Side-chain choices in a minibinder for the Excinuclease ATPase subunit

A helical aspartate, met by both a glutamine and a lysine of the starting binder, marks the binding site on the target, the Excinuclease ATPase subunit. Most of the remaining site is loop and strand. All structures and binding outcomes here are computed, not measured.

Target sequence: MNTARWLTSALLIIGSMAMMSSQAVARDTPYFMPIQEVLDSTDGKAGLDTSIRLVFSPTSTAQPVEEHGPVVTNRKTNALNKTDEEACRWVMLSALIALQDRAKEEGGNAVINIRSFYDQKEFESDTEYECHAGALMAGVSLRGDVVTLP

Starting minibinder, 91 residues: SAEQLARKRKMMRAFRRYFEREGLDFDAFIRSLNGDDDGGDGEEARERRALAAIMAAFTQQNLGEILSTSDDELARRFAAFRREQEARAAQ

A model of the two together, with the target as the first chain:
Amino acid sequence: MNTARWLTSALLIIGSMAMMSSQAVARDTPYFMPIQEVLDSTDGKAGLDTSIRLVFSPTSTAQPVEEHGPVVTNRKTNALNKTDEEACRWVMLSALIALQDRAKEEGGNAVINIRSFYDQKEFESDTEYECHAGALMAGVSLRGDVVTLP
Amino acid sequence: SAEQLARKRKMMRAFRRYFEREGLDFDAFIRSLNGDDDGGDGEEARERRALAAIMAAFTQQNLGEILSTSDDELARRFAAFRREQEARAAQ
């Protein structure tokens, strides 16, 4: 397969796996962009399920009637044909959809306490999300709690 | 910005040219970069991330020359850059 050929070339450099791991984040630029821009976008309105609430920390909610457990999603998208900001909007939408899909799978109606979890470090904001974009890719990491709200 | 987008589109064409010369499926590679980044440790996932990192490093190092250099020349320079990166890692 064609993918195997490019992988075969990379396999000749065993040490590169360790070096690549140590340098994975060296070239990404952090962006903090409005959450509402994604929610209000044409693609956001078309792609997001309005029956599943998304609530970002520190915005509070009513006490859940059921807690289904934590969720983390890590999403990436290519940025070769996009500005960094455009790629960030796309990958944020992808991450929000993933949270909603997980809530549906678990039988919940909301994901609450949503916060950035990039590189396992939390960033809380109910107005902005954290995206990291480089020459090739943009990424968003979110964590939250799947619940059933009254 | 318009300039950032032009550089990204140019590099996309150059990388596609490189993959074509190597007999590799560029569209399949790009599709493999999208979606869930769970930090998988399978050999293919690690190799995919390694190549993506080399591509990103090349793009960053050549930012000032991307728009003034032909797609073919960028592809040739990337091929040399990749070989150099792989040789250093083999130490």

Each step tests one substitution in the binder against the working design, the best version so far.

1. Binder T59 rests against target A135. Would T to S at position 59 be expected to raise or lower binding? Neither, most likely. The pose shifts and serine only grazes A135, which suggests that the threonine methyl group contributes little.

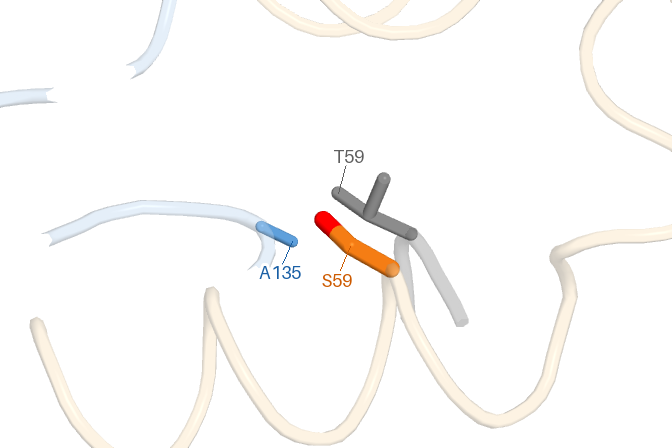
T to S at position 59 near target A135, with the old side chain gray, the new one orange and target residues blue. In every panel, a dashed line is a polar contact in that particular model; the text follows the consensus of the predictions, so the two can differ.

2. Binder Q60 just brushes target R27. With Q to Y at position 60, how would affinity compare? Predicted affinity is roughly unchanged. In a shifted pose, tyrosine lies against target A135 and hydrogen-bonds to its backbone. Binder D37 loses its salt bridge to target K76, perhaps cancelling the gain.

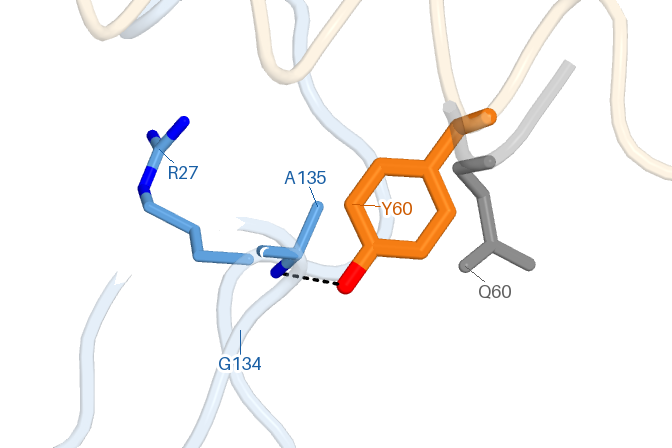
Q to Y at position 60, with target R27, G134 and A135.

3. Binder Q4 lies against target T83 and D84, hydrogen-bonding to the backbone and side chain of D84. Is Q to M at position 4 harmful or helpful? Harmful, the prediction suggests. No reliable pose emerges, plausibly because methionine cannot replace the amide's hydrogen bonds.

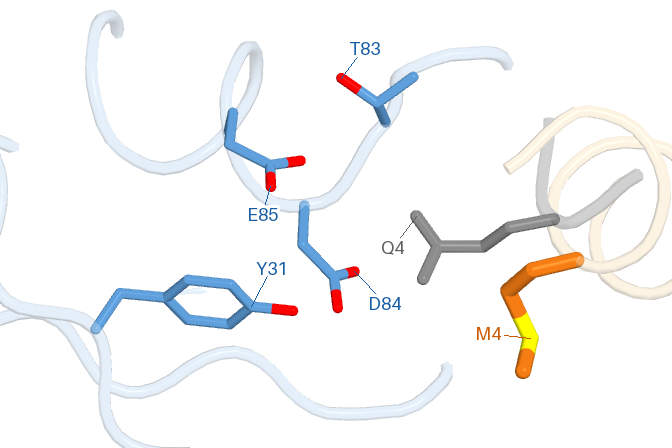
Q to M at position 4, with target T83, D84 and E85.

4. Binder L5 leans on target K82. Is binding enhanced by L to Y at position 5? No, predicted binding is greatly diminished. The binder cannot be placed with confidence. Leucine can cover the hydrocarbon stem of a lysine, whereas an aromatic ring may be too bulky here.

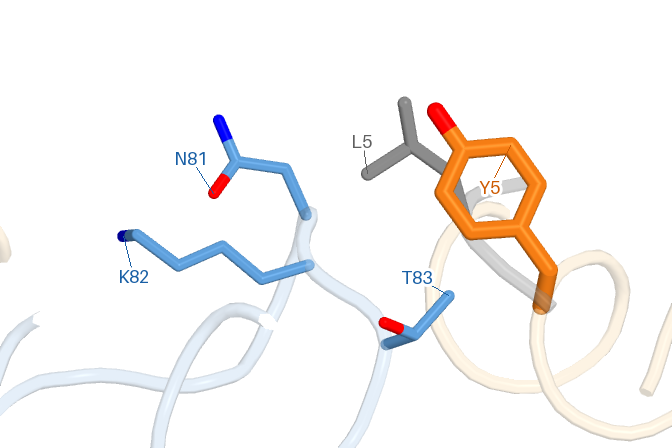
L to Y at position 5, with target N81, K82 and T83.

5. Binder Q4 hydrogen-bonds to target D84. What is the likely effect of Q to E at position 4? A predicted loss in binding, with no dependable pose. Glutamate keeps the shape of glutamine but gives up its hydrogen-bond donor, and its negative charge probably repels D84.

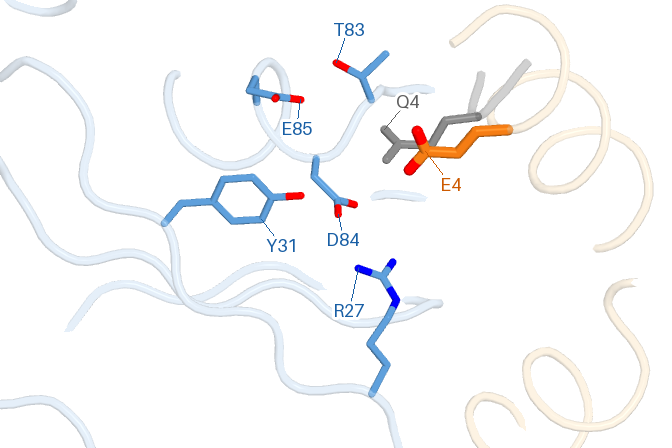
Q to E at position 4, with target R27, T83, D84 and E85.

6. Binder D36, in a loop, makes only glancing contact with target strand residues N74 and R75. Would D to P at position 36 be expected to raise or lower binding? Raise it, most likely, and P36 joins the working design. Proline settles against R75 and may help by stiffening the loop. As the pose shifts, binder L33 gains contact with target N78, binder I30 leaves target L80, and binder D37 loses its salt bridge to target K76.

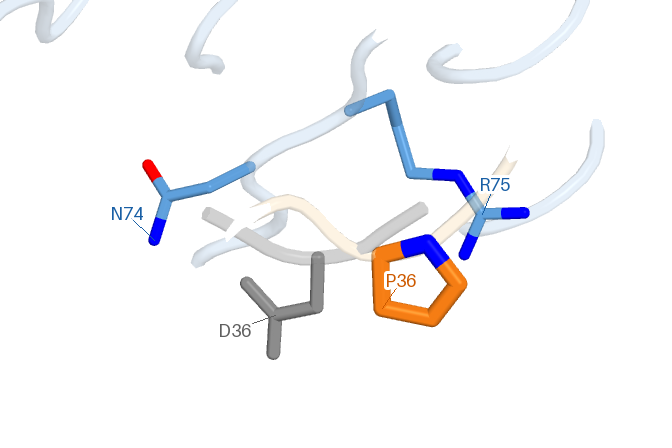
D to P at position 36, with target N74 and R75.

7. Binder K8 forms a salt bridge with target D84, touches target L80 and hydrogen-bonds to the target backbone at A79 and K82. With K to R at position 8, how would affinity compare? Predicted affinity is far lower, and no trustworthy pose is found. The charge is preserved, so the likely problem is shape: arginine's broad, flat tip may not fit where lysine's compact one does.

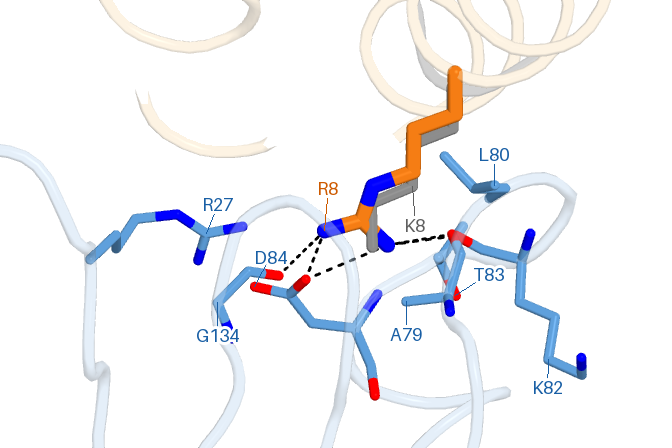
K to R at position 8, with target A79, L80, K82 and D84.

8. Binder A89, in the fourth helix, has no lasting contact with the target. Is A to D at position 89 harmful or helpful? Neither, by prediction. Aspartate finds no steady partner either, which probably explains why the added charge is tolerated.

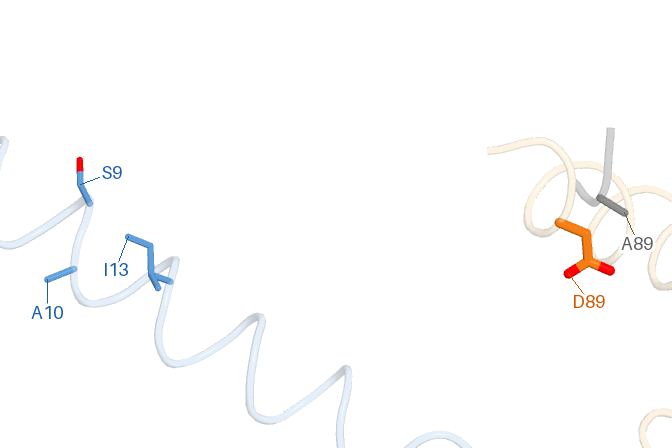
A to D at position 89, with target S9, A10 and I13.

9. Binder I30, in the second helix, sits against target N78. Is binding enhanced by I to V at position 30? Yes, predicted binding is enhanced, and V30 is carried forward. Valine touches both N78 and target L80, while binder R82 picks up target W6. The smaller side chain may let the helix seat more comfortably.

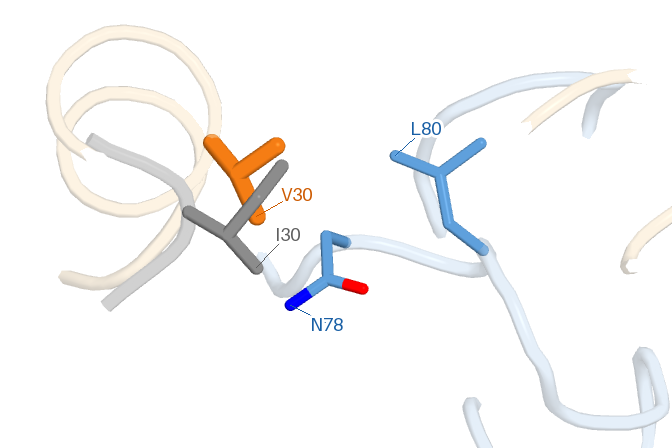
I to V at position 30, with target N78 and L80.

10. Binder E47, in the third helix, contacts target L7 and T8 and hydrogen-bonds to the T8 backbone. What is the likely effect of E to S at position 47? No real change is predicted, so E47 stays. Serine makes no steady contact, and binder A57 and R82 part from target A24 and W6, respectively. These contacts seem dispensable.

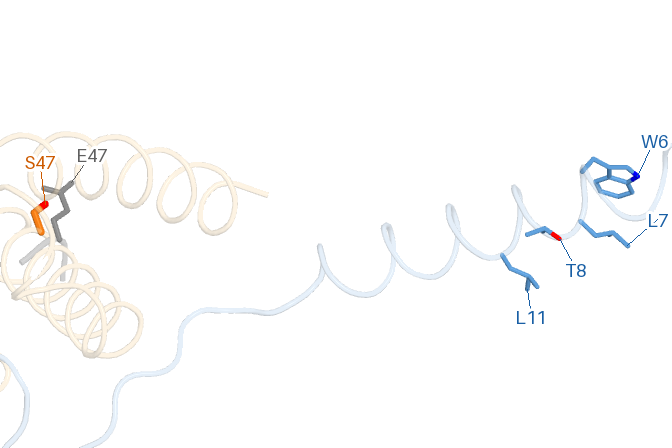
E to S at position 47, with target W6, L7 and T8.

11. Binder Q60, in the third helix, still only skims target R27. Would Q to D at position 60 be expected to raise or lower binding? Raise it, most likely, and D60 enters the working design. Aspartate lies against R27 and hydrogen-bonds to its backbone, which may anchor the helix. In the shifted pose, binder Q4 gains a hydrogen bond to target D84, and binder K8 comes near the like-charged R27. Binder E47 and R82 lose touch with target L7 and W6, respectively.

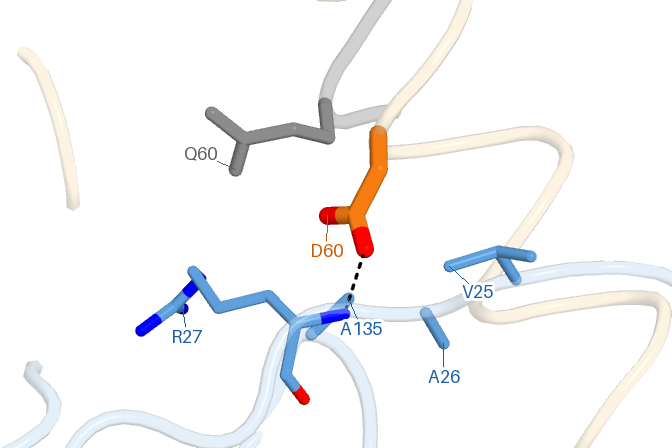
Q to D at position 60, with target V25, A26, R27 and A135.

12. Binder L33 nestles against target N78 and M137. With L to V at position 33, how would affinity compare? Modelled affinity is far lower, and the binder's placement becomes uncertain. Valine is shorter and branches nearer the backbone, so it probably cannot fill the space between these strand residues.

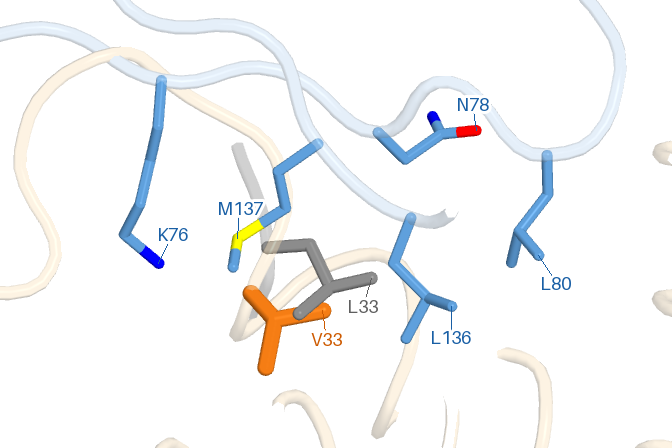
L to V at position 33, laid onto the earlier design's pose, with target N78, L136 and M137.

13. Binder G35 makes a backbone-to-backbone hydrogen bond with target K76. Is G to Y at position 35 harmful or helpful? Very harmful, by prediction. That bond survives, tyrosine reaches target S94, and binder R88 bonds to the backbone of target S22. However, the pose shifts and binder D37 loses its backbone pairing with target N74. Glycine may permit a loop shape that this pairing needs.

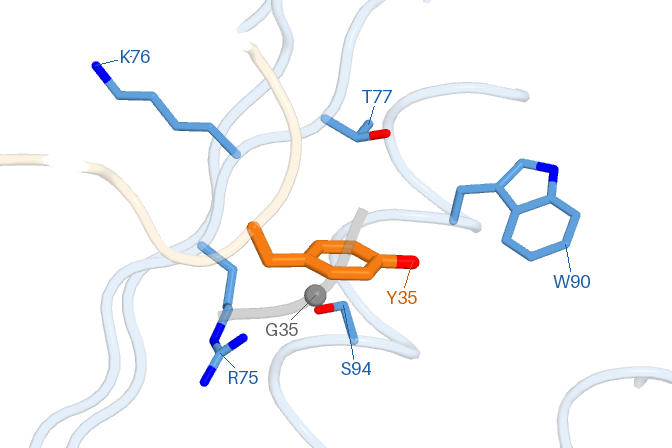
G to Y at position 35, with target K76, W90 and S94.

14. Binder Q4 hydrogen-bonds to the backbone and side chain of target D84. Is binding enhanced by Q to L at position 4? No, predicted binding is diminished. Leucine holds no steady contact, although binder V30 regains a lapsed contact with target L80. Like methionine and glutamate, leucine lacks the amide that D84 appears to favor.

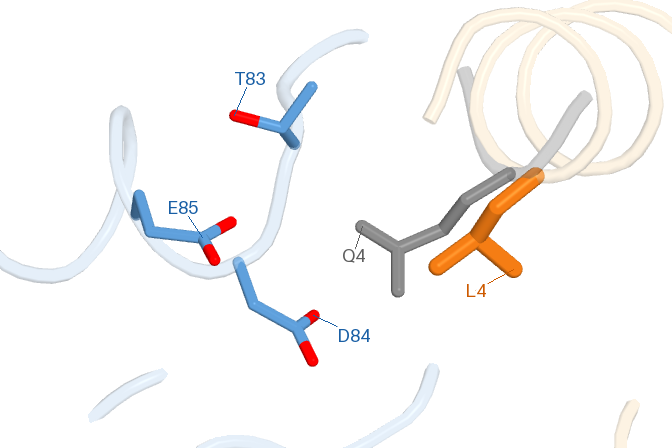
Q to L at position 4, with target T83, D84 and E85.

15. Binder D60 touches target R27 and bonds to its backbone. What is the likely effect of D to E at position 60? A predicted loss in binding. Glutamate stays against R27 and forms a salt bridge with it, and binder V30 touches target L80, but the backbone hydrogen bond disappears. The shorter acid's reach seems to matter more than charge pairing.

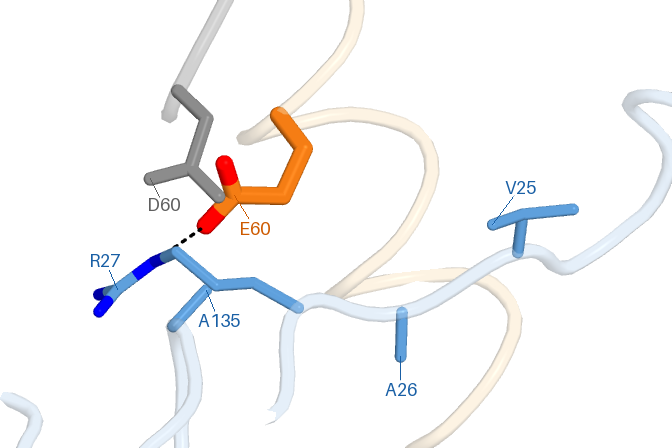
D to E at position 60, with target V25, A26, R27 and A135.

16. Binder V30 rests on target N78. Would V to A at position 30 be expected to raise or lower binding? Neither, most likely, so V30 stays. Alanine scarcely reaches target N78 and L80, while binder K8 gains contact with target A135. Avoiding isoleucine's bulk may matter more here than close packing.

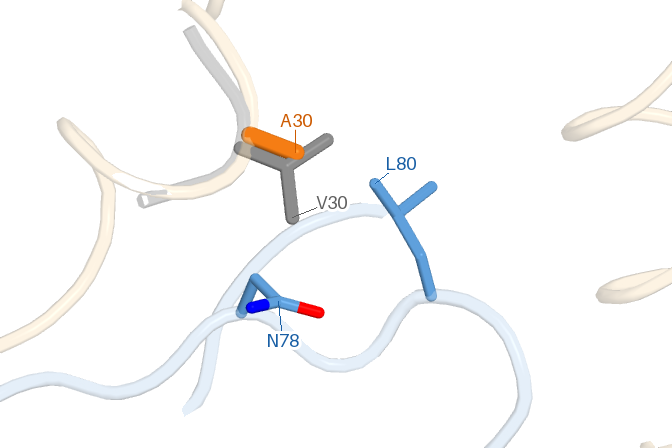
V to A at position 30, with target N78 and L80.

17. Binder M12 covers target L80 and N81. With M to L at position 12, how would affinity compare? Computed affinity is comparable, and M12 stays. Leucine covers the same residues, suggesting that either hydrophobic side chain serves.

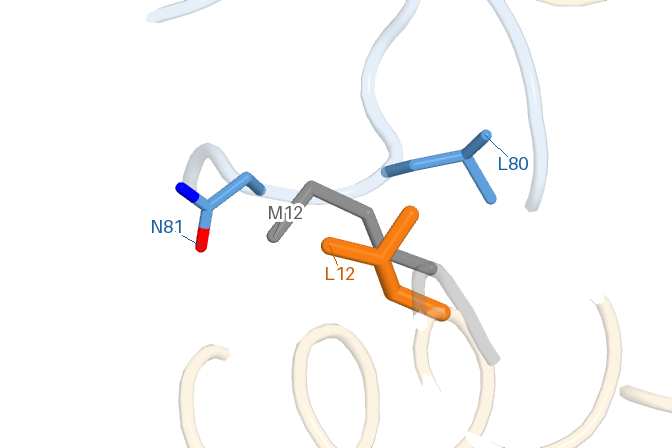
M to L at position 12, with target L80 and N81.

18. Binder R9, in the first helix, has only faint contact with target L80 and N81 in the working design. Is R to L at position 9 harmful or helpful? Helpful, the prediction suggests, and L9 is kept. Leucine fits against N81, perhaps giving this target loop a firmer surface than a long, flexible arginine does.

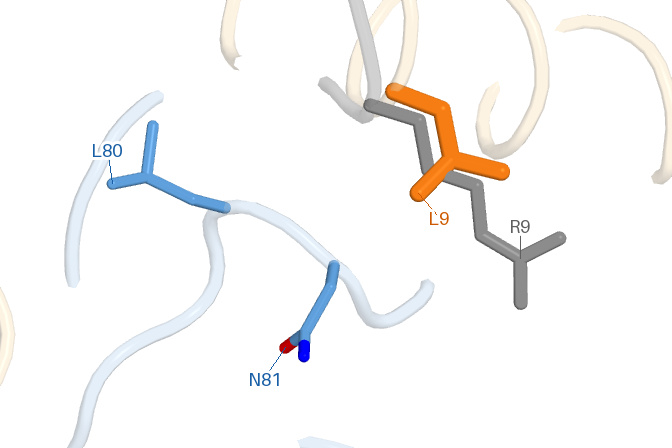
R to L at position 9, with target L80 and N81.

The best design overall carries R to L at position 9, I to V at position 30, D to P at position 36 and Q to D at position 60. It is predicted to bind far better than the start, and its interface is modelled with confidence.

Final sequence: SAEQLARKLKMMRAFRRYFEREGLDFDAFVRSLNGPDDGGDGEEARERRALAAIMAAFTDQNLGEILSTSDDELARRFAAFRREQEARAAQ

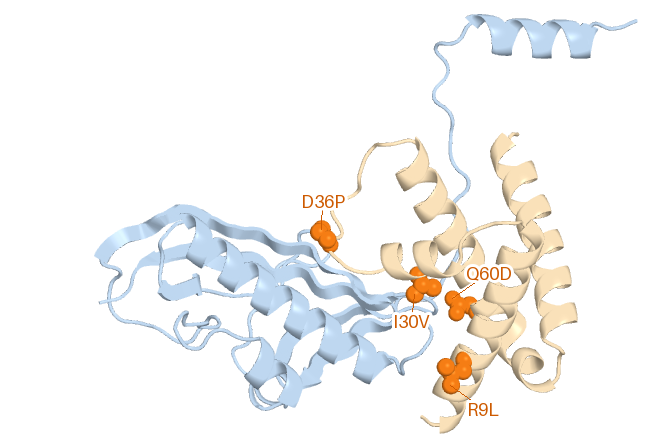
The whole final complex, with the target pale blue, the binder pale orange and side chains that differ from the start as orange spheres.

Against target residues A79 to D84, the predictions favor a binder helix with a glutamine amide at position 4, leucine at 5, lysine at 8, and hydrophobic side chains at 9 and 12. Along the target strands they favor leucine at binder position 33, a small side chain at 30, and glycine and proline at 35 and 36, in a loop that pairs with the target backbone. At binder position 60 they favor aspartate, which bonds to the backbone of target R27. Binder positions 47, 59 and 89 tolerate the substitutions tried.

The predictions argue against tyrosine at binder positions 5 and 35, and against a hydrophobic or acidic residue at 4. They also disfavor some seemingly conservative choices: arginine at 8, valine at 33 and glutamate at 60. At those positions, this target appears to want a particular length and shape as well as suitable chemistry.